Interviewer: The target is the thiol reductase thioredoxin, with this sequence: MSKFGELIDAKVPVLIDFFTEWNEPSVAMNEVIRDVAAALGDKARVIKIDVEKNRELADALRVKGLPTLMIYKAGQMVWRQSGELDANTLITLVQEQA

The starting minibinder has 83 residues: SEEDTEEDQQMALLRLFPRFYKGEDDKTDEELERERRKLVRATRRYSLDIQYFWLDQLERGARQTGNERYLEFVRKAREELAQ

Computed backbone of the complex, before any changes:
């Protein structure tokens, strides 16, 4: 059983923020991700993944630009985008996958 | 010269996921065998954790659609990786 496979194995949408601690756009997403998690509560799983601690996974998923955001549903990636987004946009995107 | 090929192999792998989850089954046996060999080659380069991730996710898609050709694809890929 893969560790990432377990993370995305949920009955609700899974939002993932791939980041690094030194990348300013990634750091800016910290507040956004916190707001999204608070708004969605248990209706979504919100995960942050540090690319420098998870280099092989990031390579396997072709994470090149940071931040990179992904939404998984039922084990399948249904959306991804590199770059920042605001909380309301992310909330809407995640709710559309519910 | 031609750019490779690790990136191309990863992209081929990632394109398989939508097919398995949607049940799109428009490839010949020869085409599927070629895709399976590419999958195995791309997957073998990663740790077992990543190998399990990719194969488990493809299998999940195949089971959701009930596609026997895709279940066999995954079974054969696991066998090849175990060698």
């Amino acid at each position: 059983m893969s560790k990432f496979g377990e993370l995305i194995d949920a009955k609700v949408p899974v939002l993932i923020d791939f980041f690094t601690e030194w990348n300013e756009p990634s750091v800016a997403m910290n507040e956004v991700i916190r707001d999204v998690a608070a708004a969605l509560g248990d209706k979504a799983r919100v995960i942050k993944i540090d690319v420098e601690k998870n280099r092989e996974l990031a390579d396997a998923l072709r994470v090149k630009g940071l931040p990179t955001l992904m939404i998984y549903k039922a084990g399948q990636m249904v959306w991804r985008q590199s770059g920042e987004l605001d909380a309301n946009t992310l909330i809407t995107l995640v709710q559309e996958q519910a | 010269s031609e750019e490779d090929t690790e990136e191309d192999q990863q992209m081929a792998l990632l394109r398989l996921f939508p097919r398995f989850y949607k049940g799109e089954d428009d490839k010949t046996d020869e085409e599927l065998e070629r895709e399976r060999r590419k999958l195995v080659r791309a997957t073998r380069r990663y740790s077992l954790d990543i190998q399990y991730f990719w194969l488990d996710q493809l299998e999940r898609g195949a089971r959701q659609t009930g596609n026997e050709r895709y279940l066999e694809f995954v079974r054969k890929a696991r066998e090849e990786l175990a060698q």

Where does it sit?

Designer: The binder's helix 3 and the preceding loop cover the target's N-terminal segment and the helix carrying Glu56 to Leu61. Binder helix 1 reaches target Arg62, Lys64 and Gln76. All structures and effects here are computed predictions, not measurements.

Interviewer: What does Y52E do in binder helix 3?

Designer: It ranks better and becomes the parent sequence. Tyr52 only grazes target Met1 and Ser2, whereas Glu52 rests against both and hydrogen-bonds to the Met1 backbone, which may explain the gain.

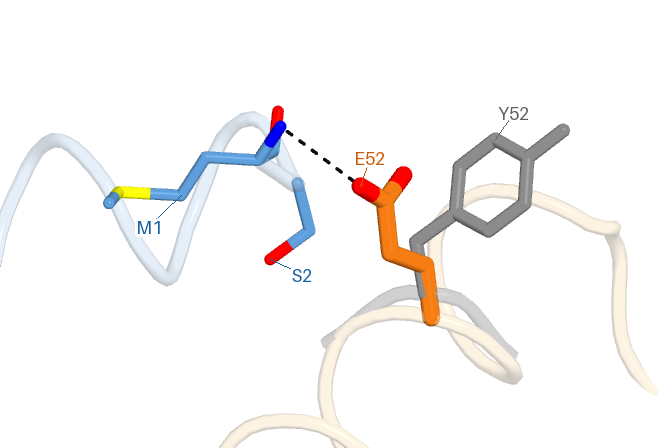
Y52E beside target Met1 and Ser2, with the old side chain gray, the new one orange and target residues blue. The close-ups each come from a single predicted structure, whose polar contacts are dashed; the discussion ignores those that don't recur across predictions.

Interviewer: And Q57I, further along that helix?

Designer: That variant ranks far worse. Gln57 hydrogen-bonds to the backbone of target Gly75, which an isoleucine side chain cannot do. No reliable complex is predicted, so that lost bond is only a likely cause.

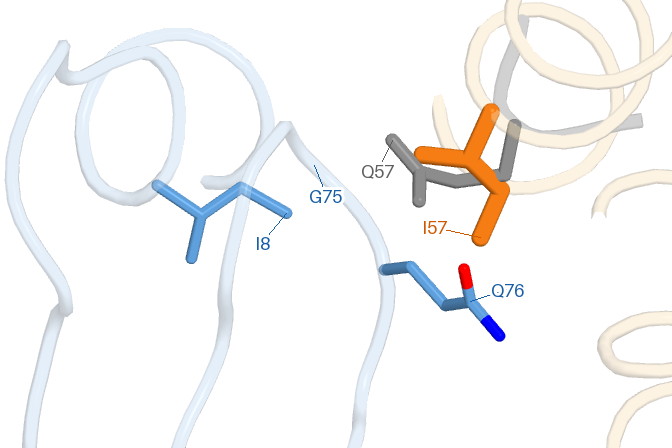
Q57I with target Ile8, Gly75 and Gln76.

Interviewer: What about Y46K in the binder's loop?

Designer: It is predicted to be strongly deleterious. Tyr46 lies against target Glu56 and Ala60 and hydrogen-bonds to Asp59. With lysine, the binder's placement is uncertain, suggesting that a complementary charge cannot replace the ring and hydroxyl.

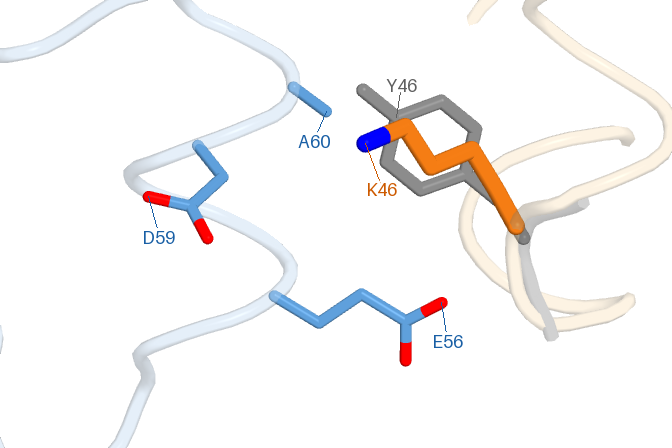
Y46K with target Glu56, Asp59 and Ala60.

Interviewer: Next door, how does S47H fare?

Designer: Far worse than the parent sequence, with no dependable docking. Ser47 hydrogen-bonds to target Glu56 through both backbone and side chain, a close arrangement that a bulky imidazole probably cannot reproduce.

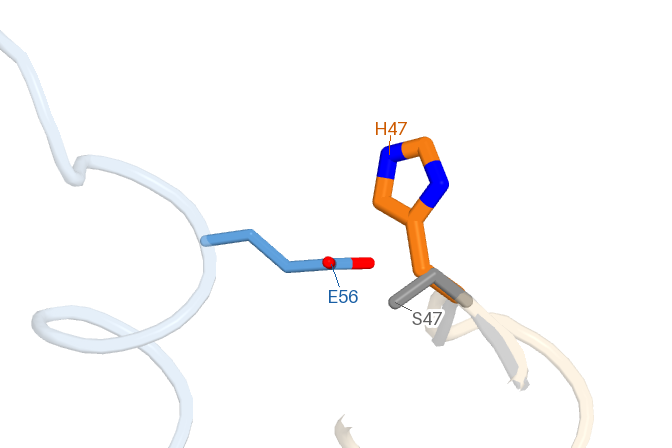
S47H near target Glu56, with the variant laid onto the earlier design's pose.

Interviewer: Does T5S, near the binder's N-terminus, matter?

Designer: It is predicted to be neutral and is not carried forward. Neither threonine nor serine keeps a lasting contact with the target from this loop.

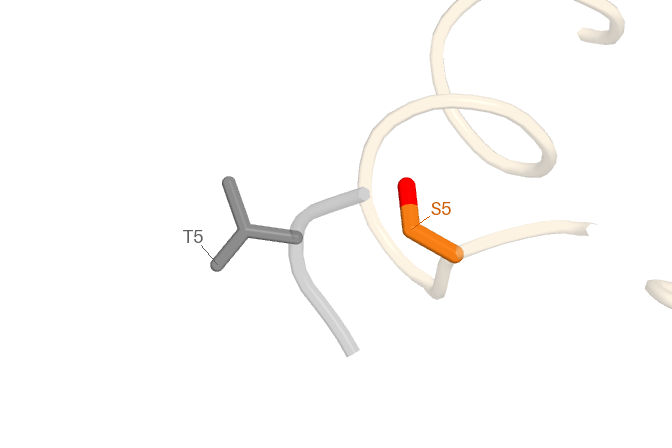
T5S, with the old binder laid onto the new pose and no target residue close enough to draw.

Interviewer: How about D8E/S47N together?

Designer: The pair ranks worse. Binder position 8, in helix 1, has no steady contact either way. Asn47 touches and hydrogen-bonds to target Glu56, but the bond from the binder's backbone disappears. That loss may outweigh a new bond from binder Gln10 to the target Asp59 backbone, though neither substitution is isolated.

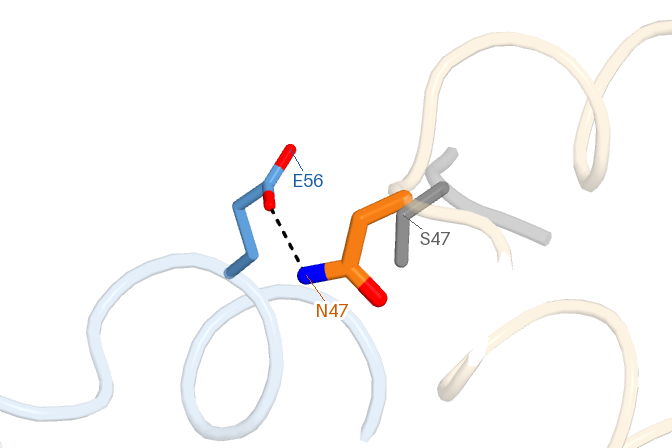
S47N beside target Glu56.

Interviewer: What happens with R60H in helix 3?

Designer: It ranks far worse. In the parent sequence, Arg60 leans on target Gly75. Histidine's shorter, stiffer side chain may fit poorly there, but the predicted complex is too uncertain to show how.

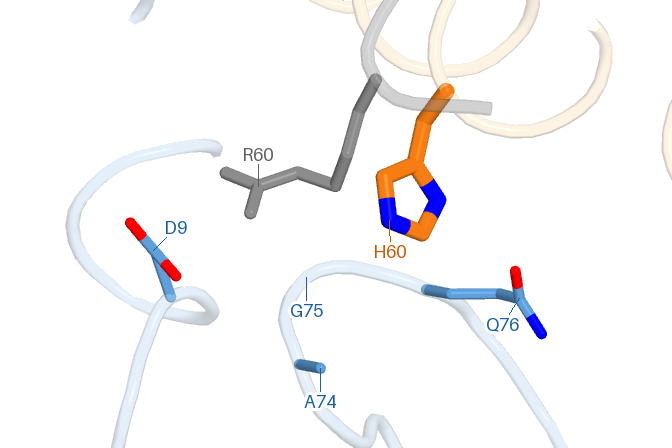
R60H with target Asp9, Ala74, Gly75 and Gln76.

Interviewer: Back at position 52, what does E52W give?

Designer: A variant that ranks worse. Tryptophan loses the hydrogen bond to the target Met1 backbone and, like the original tyrosine, merely brushes Met1 and Ser2. A large ring apparently finds little to rest on.

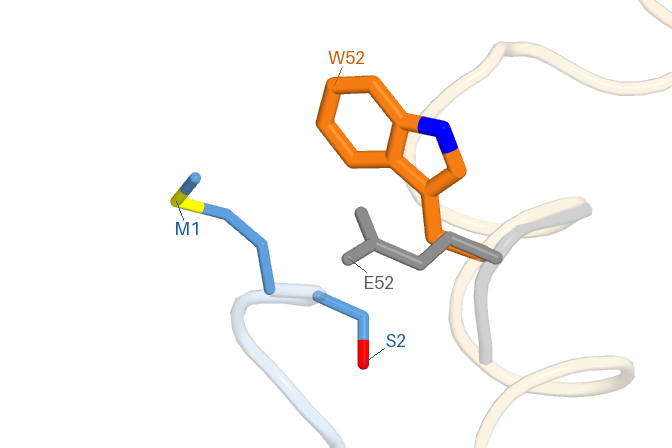
E52W beside target Met1 and Ser2.

Interviewer: And E52P?

Designer: Proline is predicted to be strongly deleterious. Glu52's contacts with target Met1 and Ser2 give way to an unreliable placement. Lacking a backbone amide hydrogen, proline probably disrupts binder helix 3.

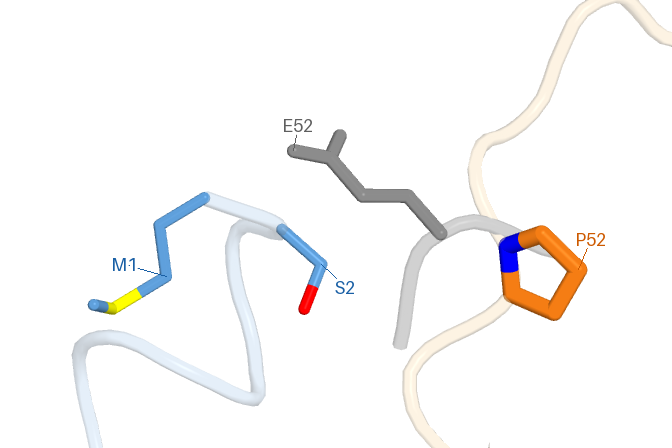
E52P near target Met1 and Ser2, with the variant overlaid on the earlier design's pose.

Interviewer: What comes of F17Y/D49N, in helices 1 and 3?

Designer: It ranks worse, despite added contacts. Unlike Phe17, Tyr17 reaches target Gln76 and hydrogen-bonds to the Met77 backbone, and binder Glu52 gains a bond to the target Ser2 backbone. Asn49 keeps aspartate's bond to the target Lys3 backbone but no longer packs against that residue. Losing negative charge beside a lysine may hurt, although either substitution could be responsible.

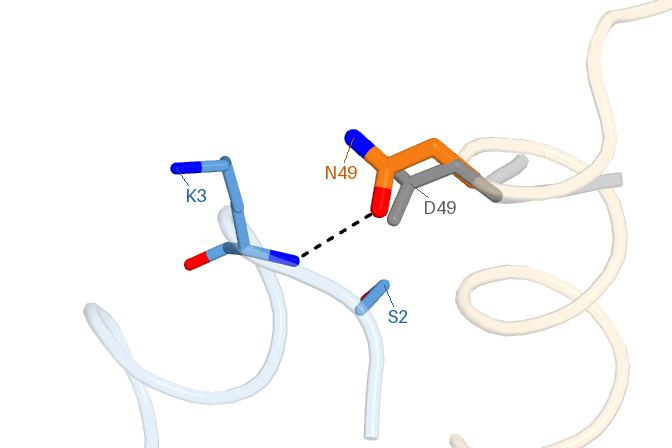
D49N with target Ser2 and Lys3.

Interviewer: And F17L alone?

Designer: It ranks about the same, so the parent sequence keeps Phe17. Neither hydrophobic side chain engages the target consistently.

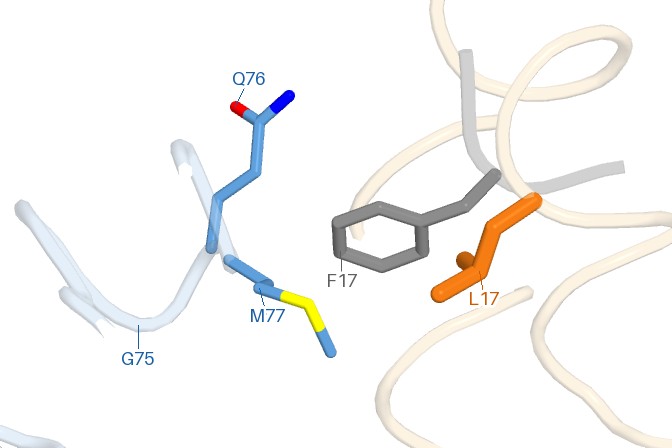
F17L with target Gly75, Gln76 and Met77.

Interviewer: Y21Q/W54L replaces two binder aromatics. What follows?

Designer: This variant ranks far better, and both substitutions join Y52E in the parent sequence. In helix 1, Tyr21 lies against target Gln76, while Gln21 only skims Gln76 and Met77. In helix 3, Leu54 covers target Ala60 as tryptophan does. Binder Tyr46 gains packing against target Asp59, binder Phe53 reaches target Leu57, and binder Arg60 shifts from target Gly75 to Gln76. Smaller side chains may let the binder settle more snugly, but neither can be credited separately.

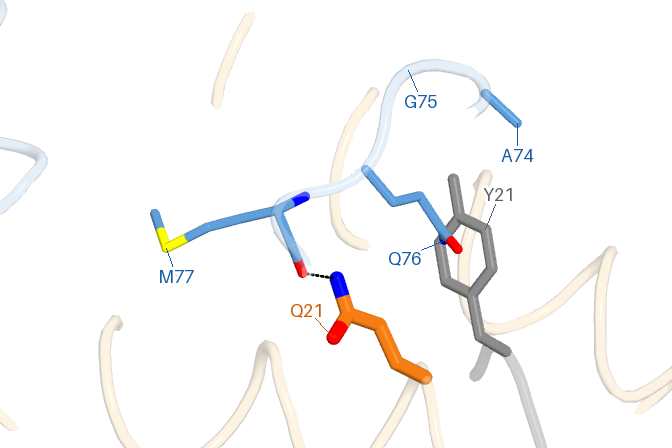
Y21Q with target Ala74, Gly75, Gln76 and Met77.

Interviewer: How does R60S compare with that?

Designer: It is predicted to be neutral, and Arg60 stays. Arginine touches target Gln76 and makes a backbone hydrogen bond with it; serine also hydrogen-bonds to Gln76. Length and charge therefore seem dispensable here, and histidine's result may reflect its shape or the earlier parent sequence.

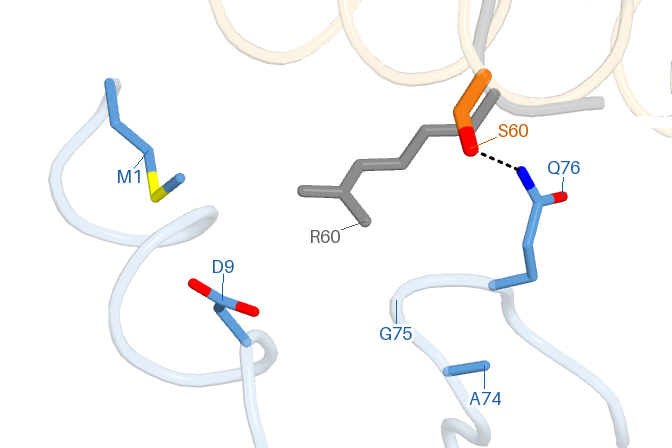
R60S with target Met1, Asp9, Ala74, Gly75 and Gln76.

Interviewer: What about I50K, early in helix 3?

Designer: It ranks far worse, without a trustworthy binding mode. Ile50 nestles against target Glu56 and Leu57. Lysine would probably bury a charge where a branched hydrocarbon fits, even with glutamate nearby.

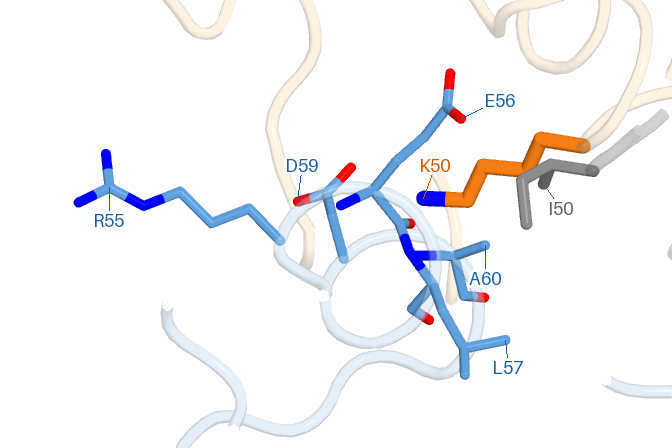
I50K near target Glu56, Leu57 and Ala60, with the variant placed on the earlier design's pose.

Interviewer: E52R reverses a charge. What is the effect?

Designer: The ranking is essentially unchanged, and Glu52 remains. Arg52 touches target Met1 but loses the backbone bond and the Ser2 contact, while binder Arg60 regains target Gly75. So neither that bond nor negative charge looks essential; a flexible polar side chain may suffice.

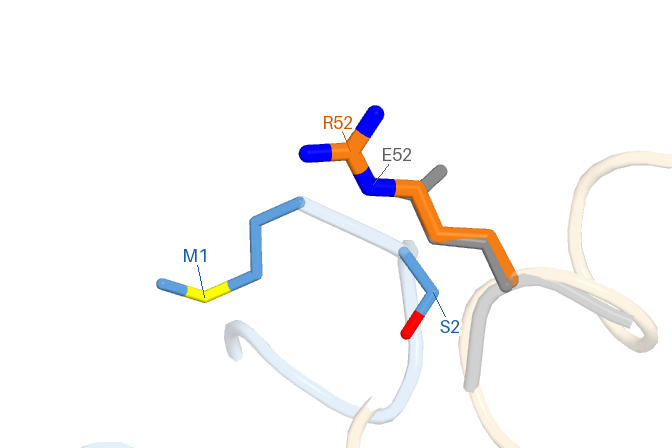
E52R beside target Met1 and Ser2.

Interviewer: And Y46R/D49E?

Designer: Together they are predicted to be strongly deleterious. Glu49 preserves aspartate's contacts with target Ser2 and Lys3. Arg46 still touches target Asp59 and Ala60 but loses the Asp59 hydrogen bond and the Glu56 packing. Binder Leu54 also leaves target Ala60, and binder Gln10 loses its bond to target Arg62. Gains elsewhere, including a salt bridge from binder Arg60 to target Asp9, do not compensate. Y46K makes the missing tyrosine a plausible cause, without clearing D49E.

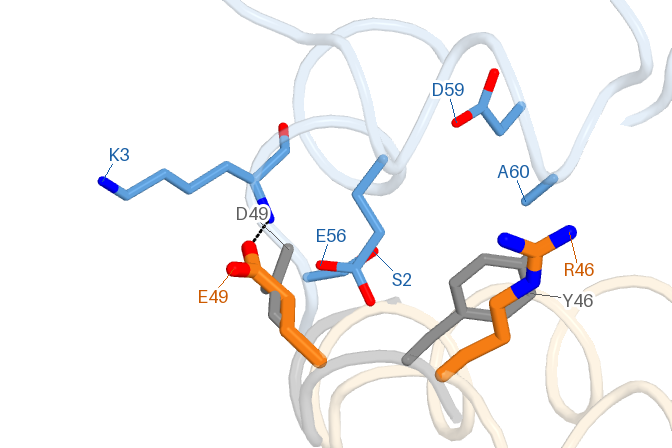
Y46R/D49E with target Ser2, Lys3, Glu56, Asp59 and Ala60.

Interviewer: What does F17L do in the current parent sequence?

Designer: Here it ranks better and is carried forward. Position 17 still has no persistent target contact, but binder Met11 now meets target Arg62, and binder Arg60 meets target Gly75. Since F17L is neutral before Y21Q/W54L, the effect may be indirect and depend on those substitutions; leucine's own contacts do not explain it.

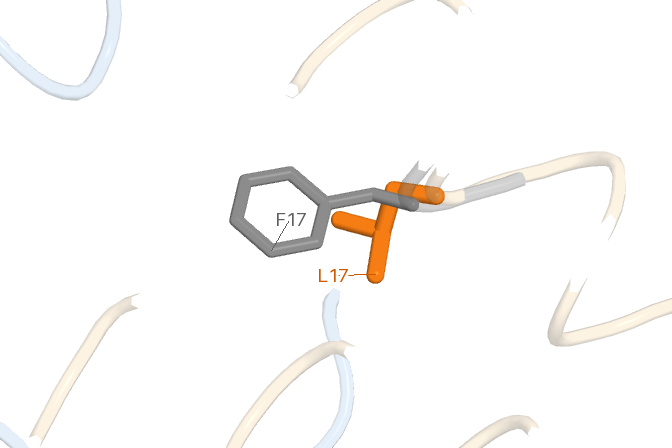
F17L, with no target residue near enough to draw.

Interviewer: How does F53Q in helix 3 rank?

Designer: Far worse. Phe53 sits against the hydrophobic target residues Phe4, Leu57 and Leu61, whereas Gln53 only grazes Ser2, Phe4, Gly5 and Ile8. Binder Asp49 and Glu52 lose their bonds to the target backbone, although binder Gln57 gains one to target Tyr72. The ring appears to anchor its neighbours too.

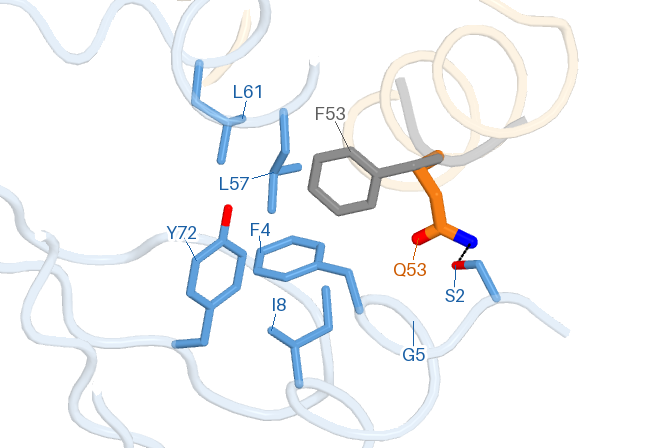
F53Q with target Ser2, Phe4, Gly5, Ile8, Leu57, Leu61 and Tyr72.

Interviewer: What about Y46S/D49L?

Designer: That combination ranks far worse, with no credible placement on the target. Serine is probably too small to span target Glu56, Asp59 and Ala60 as Tyr46 does, and leucine lacks Asp49's polar group for the target Lys3 backbone. Their separate contributions are unknown.

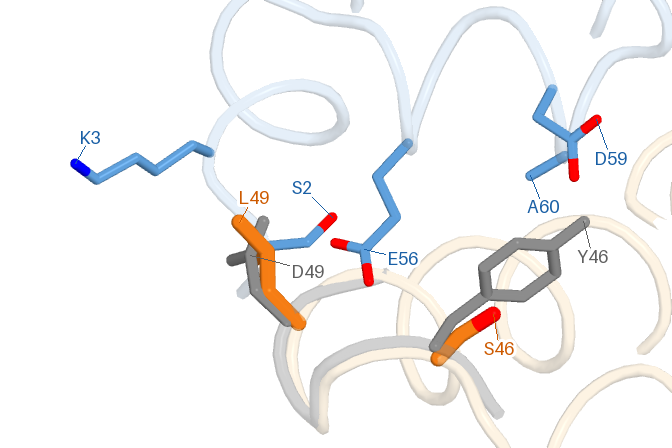
Y46S/D49L near target Ser2, Lys3, Glu56, Asp59 and Ala60, with the variant laid onto the earlier design's pose.

Interviewer: Which design ranks best overall?

Designer: F17L/Y21Q/Y52E/W54L, which ranks far better than the start and has a confidently predicted interface. Its sequence is: SEEDTEEDQQMALLRLLPRFQKGEDDKTDEELERERRKLVRATRRYSLDIQEFLLDQLERGARQTGNERYLEFVRKAREELAQ

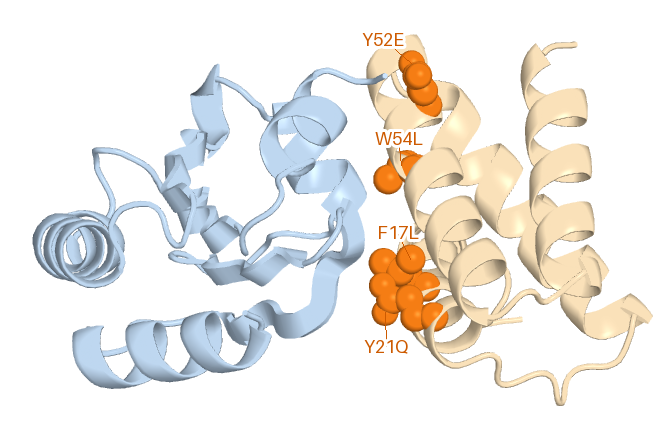
The whole final complex, with the target pale blue, the binder pale orange and side chains that differ from the start as orange spheres.

Interviewer: What does this target want from a binder?

Designer: The predictions favor a hydrophobic centre, with binder Ile50, Phe53 and Leu54 covering target Phe4, Leu57, Ala60 and Leu61. Around it, they favor well-placed hydrogen bonds: binder Tyr46 to target Asp59, a small Ser47 to target Glu56, and binder Asp49 and Gln57 to the target backbone at Lys3 and Gly75.

On the binder, they also prefer a flexible polar residue at 52, arginine or serine at 60, and Gln21 paired with Leu54, with Leu17 helping in that setting. They disfavor lysine at 46 or 50, glutamine at 53, isoleucine at 57, histidine at 47 or 60, and aromatics or proline at 52.